Mutations in a minibinder designed against a PKD domain-containing protein

The target was a PKD domain-containing protein from Galactobacter valiniphilus.

Target sequence: MASLPIPASALRSQLNGFSLRNANTNIYADGSSHTLNTTILGQSVTITVTPVRYDFGYGDGTSKTTSTPGGPLKDDGFETPTTTGHVYKETGKYSITLTTHYAGTFSVNGGPAQTIPGTATVNSTPMPLQIWRTKHYQVQAACTPGSTAPGCVPPGG

Starting binder sequence: MKKWYKLELENDADPYVYSAVVKVEKKDIKKLLRTMLKNAKNGGSFTITVGGYELEVEKRKKKNN

This is the structural model for those sequences.
């Protein structure tokens, strides 16, 4: 079981590596089942491994275990809590981790699938994530050297 | 109605502050900030599009004091 060449699940984040402090950050996996075909003692053996557990580490000392990989949202996700997502309280650069647990079955010569005891674990490449904060406020027009913008007012002015 | 806004991005682990001064309607600010966030991860200078024009986002290094 543990010696099978199972590809690592791909970590994803909604905005591809950045989010906002105190907003929802949708983090999810791109995991799938895998099939290996081999011959053992002249028999055709098909091995199928299926993800059954995802252990997310959020890089801030917190973690979550899920049975679902999650998935992408249609917007930035800042207002949408997700099962695999997280809310960061501080800005910074974080390293997200994922361990995926696979359960296996095998079949012989196209026969019925039989359970392989135990699970295999596969670690994904850590995914960097930057958490930012924003602010905005109304101003008069910015005055740069050489600016001719209408309504440009220097500071103090 | 369009008004002048200063938009700023900060990350305590990053040595730069990113800012732009734009004339937009208040409802468009959130979208512009999201666009700035998408580009800030690259660490270089970048532009945003406002009303069909590209505007360079100012990148200023933080002081140590």
């Amino acid at each position: 079981m543990a010696s099978l060449p199972i590809p690592a699940s791909a970590l994803r984040s909604q905005l591809n590596g950045f989010s906002l402090r105190n907003a929802n950050t949708n983090i999810y996996a791109d995991g799938s089942s895998h099939t290996l075909n081999t011959t053992i003692l002249g028999q055709s053996v098909t091995i199928t491994v299926t993800p059954v557990r995802y252990d997310f580490g959020y890089g801030d000392g917190t973690s979550k275990t899920t049975s679902t990989p999650g998935g992408p949202l249609k917007d930035d996700g800042f207002e949408t809590p997700t099962t695999t997502g997280h809310v960061y309280k501080e800005t910074g650069k974080y390293s997200i981790t994922l361990t995926t647990h696979y359960a296996g079955t095998f079949s012989v010569n196209g026969g019925p699938a039989q359970t392989i005891p135990g699970t295999a674990t596969v670690n994904s490449t850590p995914m960097p994530l930057q958490i930012w904060r924003t602010k905005h406020y109304q101003v008069q027009a910015a005055c740069t050297p050489g600016s001719t913008a209408p309504g440009c007012v220097p500071p103090g002015g | 109605m369009k008004k002048w806004y200063k938009l700023e991005l900060e990350n305590d682990a990053d040595p730069y502050v990113y800012s732009a001064v734009v004339k937009v309607e208040k409802k468009d600010i959130k979208k512009l900030l999201r666009t700035m966030l998408k580009n800030a991860k690259n660490g270089g200078s970048f532009t945003i599009t406002v009303g069909g024009y590209e505007l360079e986002v100012e990148k200023r290094k933080k002081k140590n004091n």

Nothing was measured experimentally, and every structure and outcome described here is a computed prediction.

1. The first step combined L33K and K41D in the binder's helix, where L33 lay against target T134 and K41 only grazed target N16, F18 and Q130. The calculation rated the variant level with the starting design, which remained the reference. K33 hydrogen-bonded to target T134 and H136, and D41 met target F18. The new polar bonds may have offset the cost of replacing a hydrophobic side chain.

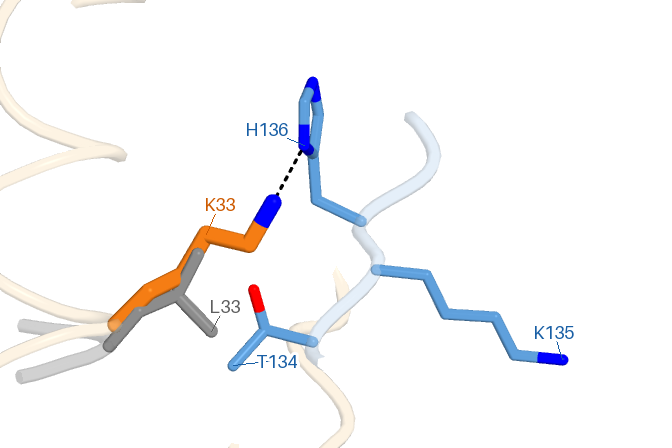
L33K beside target T134, K135 and H136, with the old side chain gray, the new one orange and target residues blue. The close-ups each come from a single predicted structure, whose polar contacts are dashed; the description keeps to bonds found in a majority of the models.

2. I29N and L37H placed polar residues in the helix, where I29 had touched target H136 and L37 had rested on target F18, L20 and W132. The pair was predicted to destabilize the complex. The binder shifted, N29 hydrogen-bonded to target H136, and H37 bonded to target Q130 and W132 but lost L20. Hydrogen bonds were probably a poor exchange for nonpolar packing here.

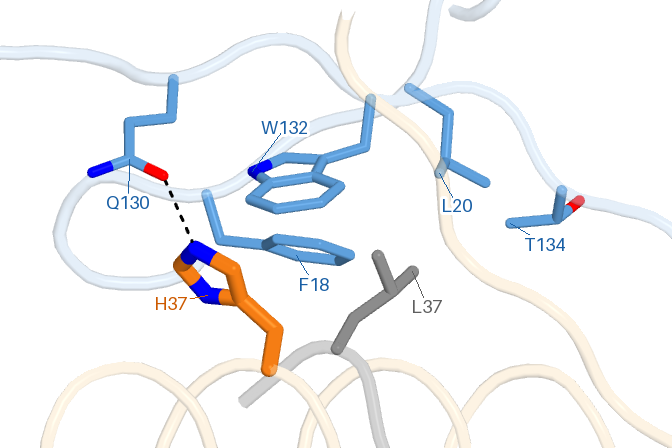
L37H with target F18, L20, Q130, W132 and T134.

3. E8Y and L9E altered the binder's first strand. E8 had formed a backbone hydrogen bond and a salt bridge with target K135 and a hydrogen bond with Y137, while L9 lay on target W132 and T134. The variant was strongly disfavored by the calculation. No reliable binding arrangement emerged, plausibly because a carboxylate against the tryptophan would be costly to desolvate.

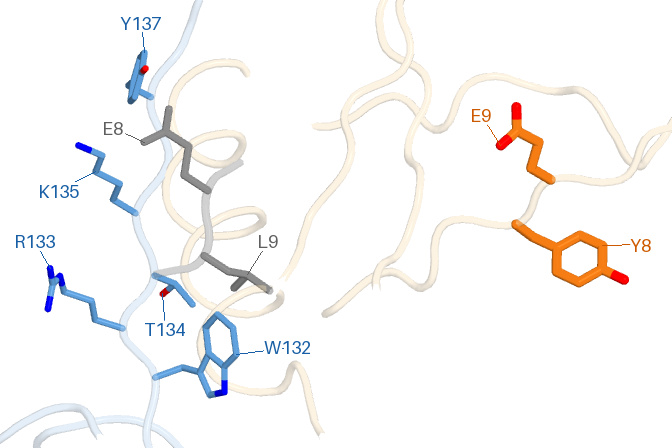
E8Y and L9E overlaid on the earlier pose, near target W132, R133, T134, K135 and Y137.

4. E8P was tested with N11Q. E8 paired with target K135, and N11, in the loop after the strand, hydrogen-bonded to the backbone of target G92 and I131 while touching W132. The result was far inferior by the score, and the binder could not be placed with confidence. Either mutation could have been responsible: proline lacks the amide hydrogen used in strand pairing, and glutamine may overreach the asparagine's partners.

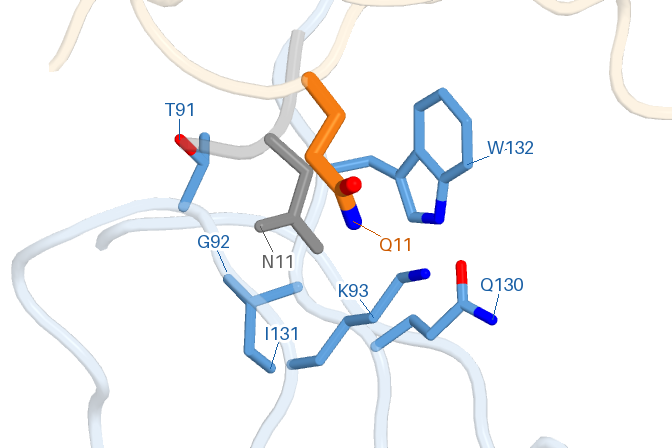
N11Q with target T91, G92, K93, Q130, I131 and W132.

5. Y5D removed a ring that lay on target Q138, and N11Y replaced the asparagine bonded to target G92 and I131. Severe destabilization was predicted, with no dependable docking. Tyrosine was probably too bulky for the asparagine's site, although aspartate, a poor strand former, may have contributed.

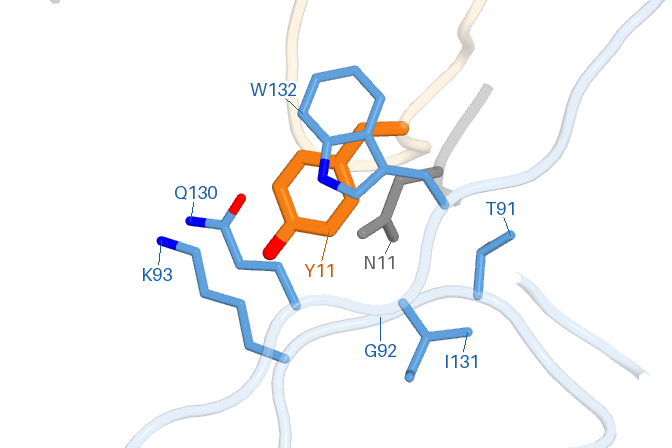
N11Y with target T91, G92, K93, Q130, I131 and W132.

6. L9F and L37I exchanged the two leucines touching target W132, of which L9 also met target T134 and L37 met target F18 and L20. The score was essentially unchanged, and the reference stood. F9 kept both partners, and I37 kept target F18 and W132. This surface appeared to tolerate some change of shape when the side chains stayed hydrophobic.

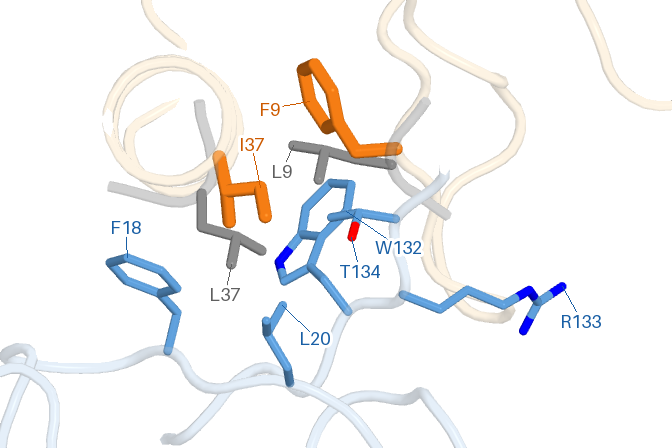
L9F and L37I against target F18, L20, W132, R133 and T134.

7. E8M removed the glutamate that bonded to target K135 and Y137, while V21I enlarged a second-strand residue that only brushed target V139 and A142. This variant was favored by the calculation and became the reference. M8 preserved the backbone bond to target K135 and lay on Y137, and I21 reached target C143. The salt bridge was evidently dispensable, and added nonpolar contact at either position could explain the gain.

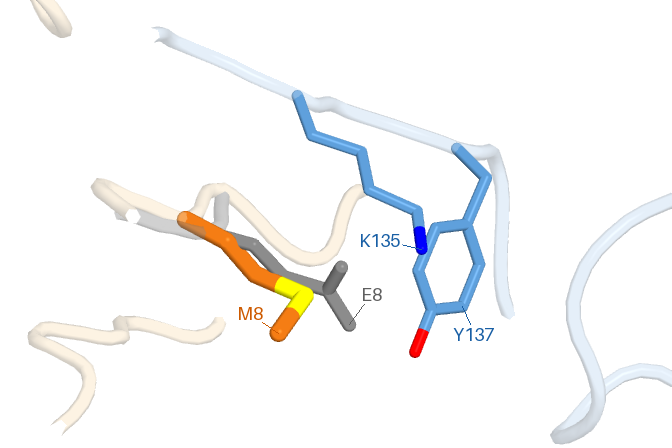
E8M beside target K135 and Y137.

8. L7I and E10D were conservative changes in the first strand. L7 had scarcely reached target K135 and H136, whereas E10 paired with the backbone of target R133 and formed salt bridges with R133 and K135. The variant proved inferior by the score. I7 gained contact with target H136, but the shorter D10 retained only R133. Lost reach may have mattered, as may aspartate's weak preference for strands.

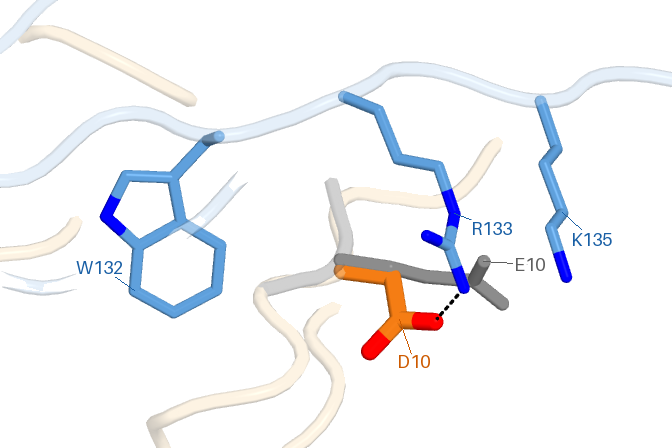
E10D near target W132, R133 and K135.

9. K6Y and E10Y introduced tyrosines where K6 paired with target Y137 and E10 engaged target R133 and K135. The calculation expressed no clear preference, so the reference was retained. Both tyrosines kept the backbone bonds and lay against target Y137 and R133, respectively. Since the salt bridges at position 10 vanished without a net penalty, strand pairing seemed more important than charge.

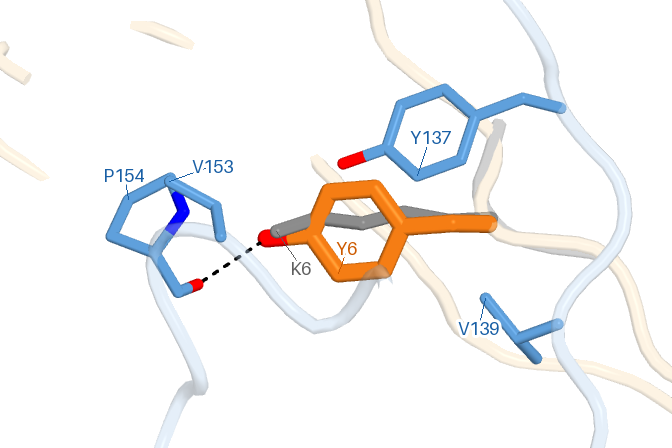
K6Y with target Y137, V139, V153 and P154.

10. Y5W enlarged the ring on target Q138, and N11L replaced the amide bonded to target G92 and I131 with a similarly sized nonpolar group. Together they were predicted to destabilize the complex greatly. In a shifted pose, W5 still met target Q138, but L11 touched only target W132, and binder D12 lost its backbone bond to target T91. The asparagine's hydrogen bonds had probably anchored the loop.

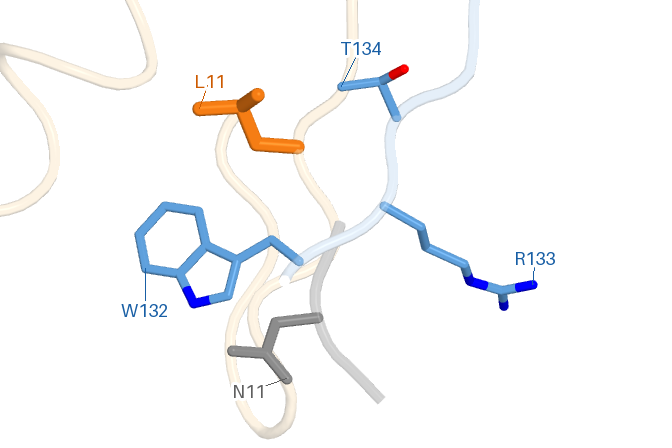
N11L near target W132, R133 and T134, with the old binder overlaid on the new pose.

11. N11L was next paired with L37I. N11 bonded to target G92 and I131, and in this reference L37 contacted target F18, S19, L20, F78 and W132. The calculation heavily disfavored the pair and found no convincing pose. Because L37I had been tolerated in step 6, the loss of asparagine was the likelier cause.

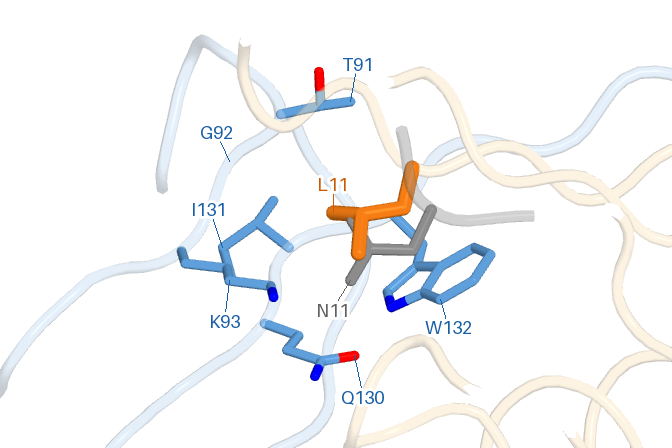
N11L with target T91, G92, K93, Q130, I131 and W132.

12. Y5I and L33M changed the residues resting on target Q138 and T134, respectively. Predicted stability stayed about the same, and neither mutation was kept. I5 extended along target H136, Y137 and Q138, while M33 remained on target T134. Neither position seemed to require its original side chain.

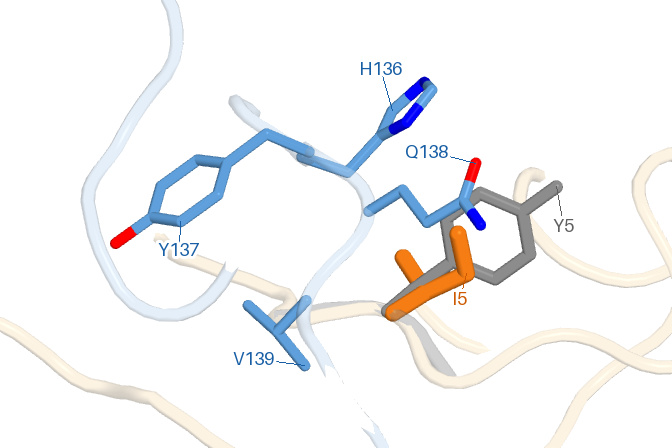
Y5I alongside target H136, Y137, Q138 and V139.

13. I21S and L37D made two hydrophobic residues polar. I21 had touched target C143, and L37 had covered the target patch around F18, L20, F78 and W132. By the score, the variant fell far below the reference. S21 hydrogen-bonded to the backbone of target C143, but D37 retained only target F18. A short, charged side chain on this nonpolar patch was probably the main liability.

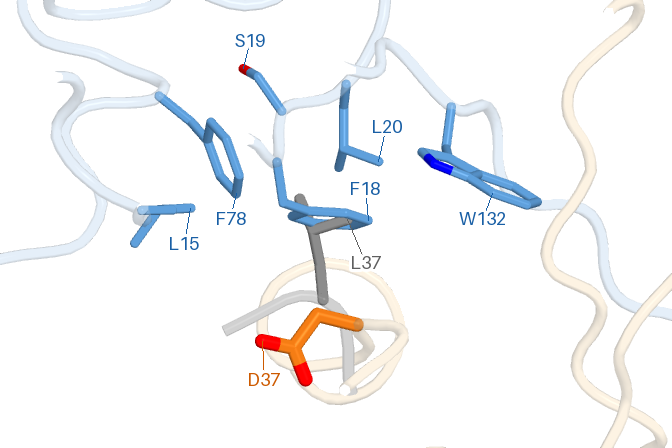
L37D with target L15, F18, S19, L20, F78 and W132.

14. L9E was combined with A13I, where L9 had lain on target W132 and the loop residue A13 on target G92. A large loss of stability was predicted, and the binder's position became uncertain. As in step 3, charge beside the tryptophan was a plausible cause, though isoleucine might also have crowded the loop.

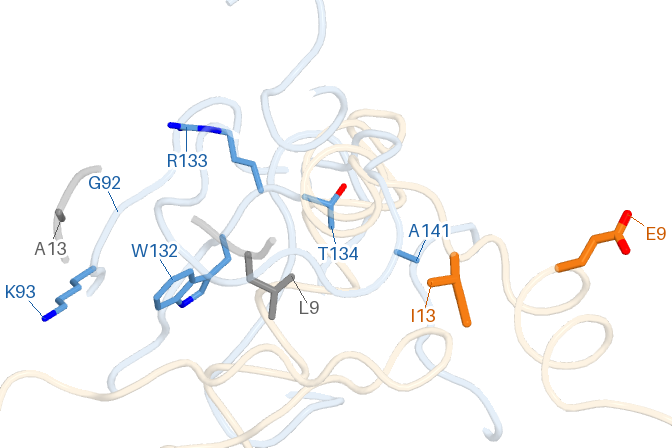
A13I and L9E overlaid on the earlier pose, near target G92, K93, W132, R133 and T134.

15. N11F and L37Y put aromatic rings in place of the asparagine bonded to target G92 and I131 and the leucine on the target patch around F18 and W132. The variant was sharply disfavored, yielding no credible complex. Phenylalanine could not supply the asparagine's side-chain hydrogen bonds, which may have been enough to explain the result, so tyrosine at position 37 could not be judged separately.

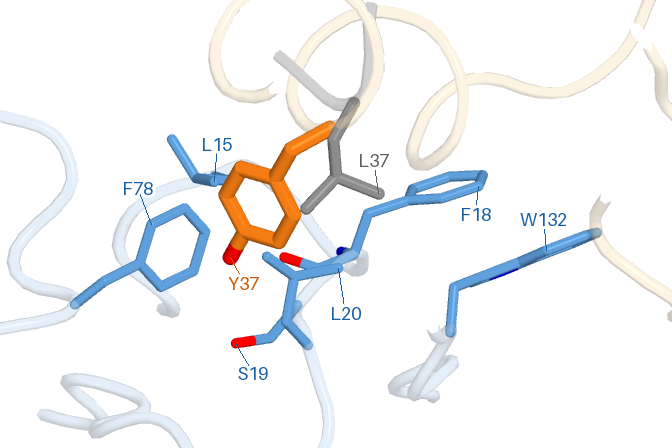
L37Y overlaid on the earlier pose, with target L15, F18, S19, L20, F78 and W132.

16. Y18F removed the hydroxyl from a second-strand binder residue lying on target W132, and K41H replaced a lysine that only skimmed target F18. The pair was predicted to stabilize the complex and was carried forward. Binder F18 stayed on target W132, while H41 now rested against target F18. The added ring contact and the less polar neighbour for the tryptophan were both plausible benefits.

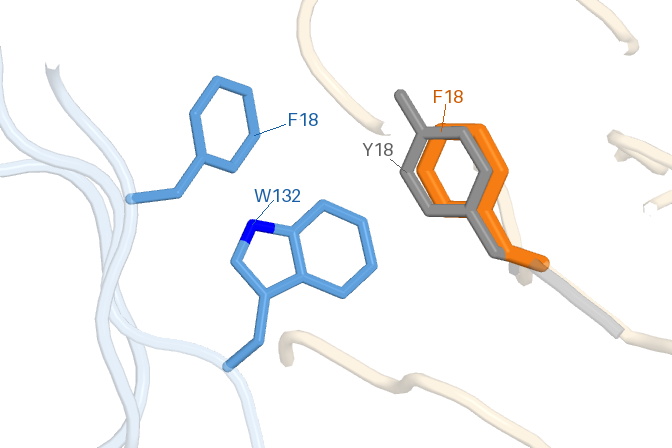
Binder Y18F with target F18 and W132.

17. L37I, at the residue covering target F18, S19, L20, F78 and W132, was joined by K63E, in a binder tail position with no persistent target contact. The variant was superior by the score and became the reference. I37 kept the same partners, E63 remained away from the target, and binder H41 additionally reached target N16. These contacts did not clearly explain the gain, particularly as L37I had brought no net improvement in step 6.

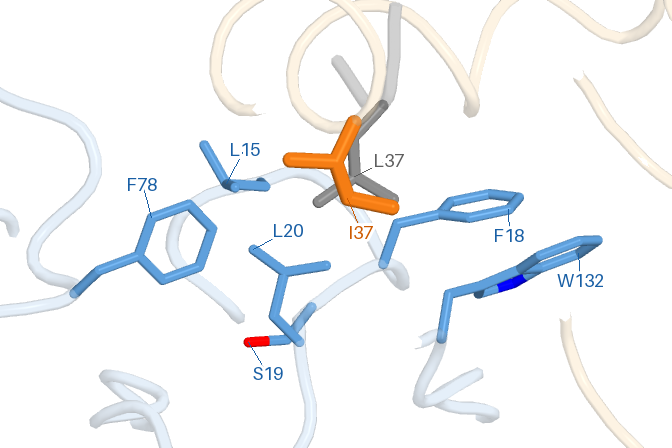
L37I against target L15, F18, S19, L20, F78 and W132.

18. L9P and H41F replaced the strand residue on target W132 and T134 and the helix residue on target N16 and F18. The calculation disfavored them by a wide margin. F41 retained its partners, but P9 lost steady contact, the pose shifted, and binder M8 and E10 lost packing against target K135 and R133, respectively. Proline had probably both distorted the strand and uncovered the tryptophan.

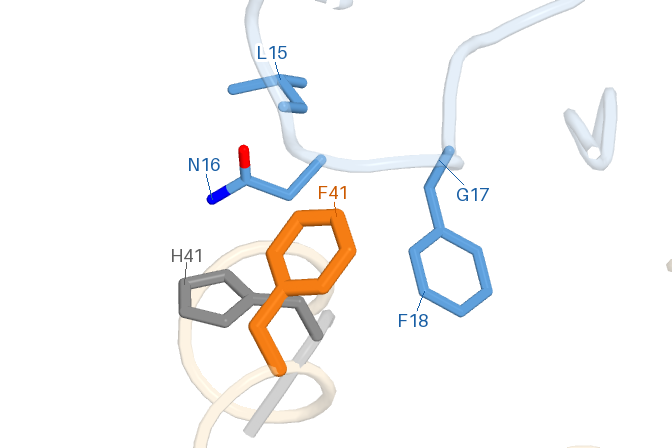
H41F near target L15, N16, G17 and F18.

19. I21A shortened the residue touching target C143, and R34Y replaced a helix arginine that lay on target F78 and formed salt bridges with D76 and E79. The variant scored on a par with the reference and was not adopted. A21 lost contact, whereas Y34 rested on target L20 and F78. Aromatic packing may have compensated for the missing interactions.

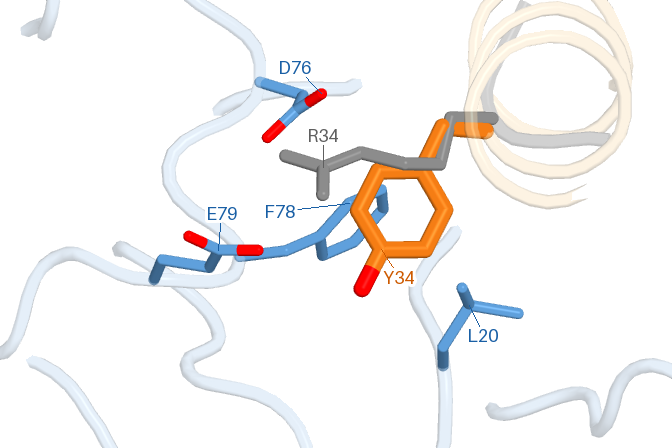
R34Y with target L20, D76, F78 and E79.

The best design was that of step 17, carrying E8M, Y18F, V21I, L37I, K41H and K63E. It was far superior to the starting design by the score, and its interface was predicted with confidence.

Final binder sequence: MKKWYKLMLENDADPYVFSAIVKVEKKDIKKLLRTMIKNAHNGGSFTITVGGYELEVEKRKKENN

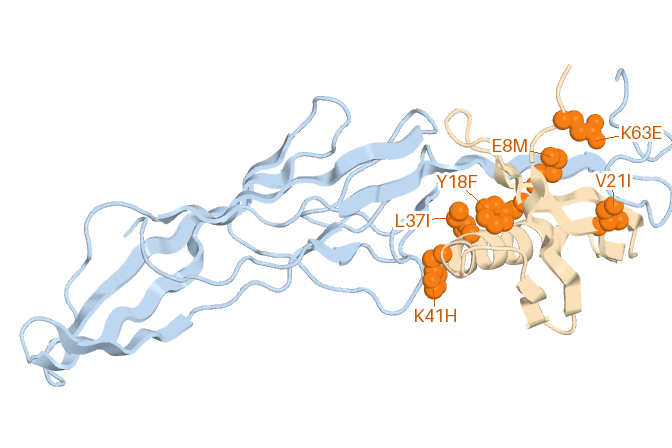
The final complex, with the target pale blue, the binder pale orange and side chains that differ from the start as orange spheres.

Overall, the predictions favored a binder strand pairing through positions 4, 6, 8 and 10 with target V139, Y137, K135 and R133. Side chains at 6, 8 and 10 could vary, and their salt bridges appeared dispensable, but variants with proline in the strand or aspartate at 10 fared worse. Asparagine was favored at 11, where it bonded to the backbone of target G92 and I131. Every variant replacing it was strongly disfavored, although each carried a second mutation.

Around target W132 and F18, the calculations preferred nonpolar cover: leucine or phenylalanine at binder position 9, and leucine or isoleucine at 37. Phenylalanine at 18 and histidine at 41 were favored together, as were methionine at 8 and isoleucine at 21, while positions 5, 21, 33 and 34 accepted some alternatives. The predictions argued chiefly against losing N11, interrupting the paired strand, or placing acidic or other polar side chains at 9 or 37, even where these offered new hydrogen bonds.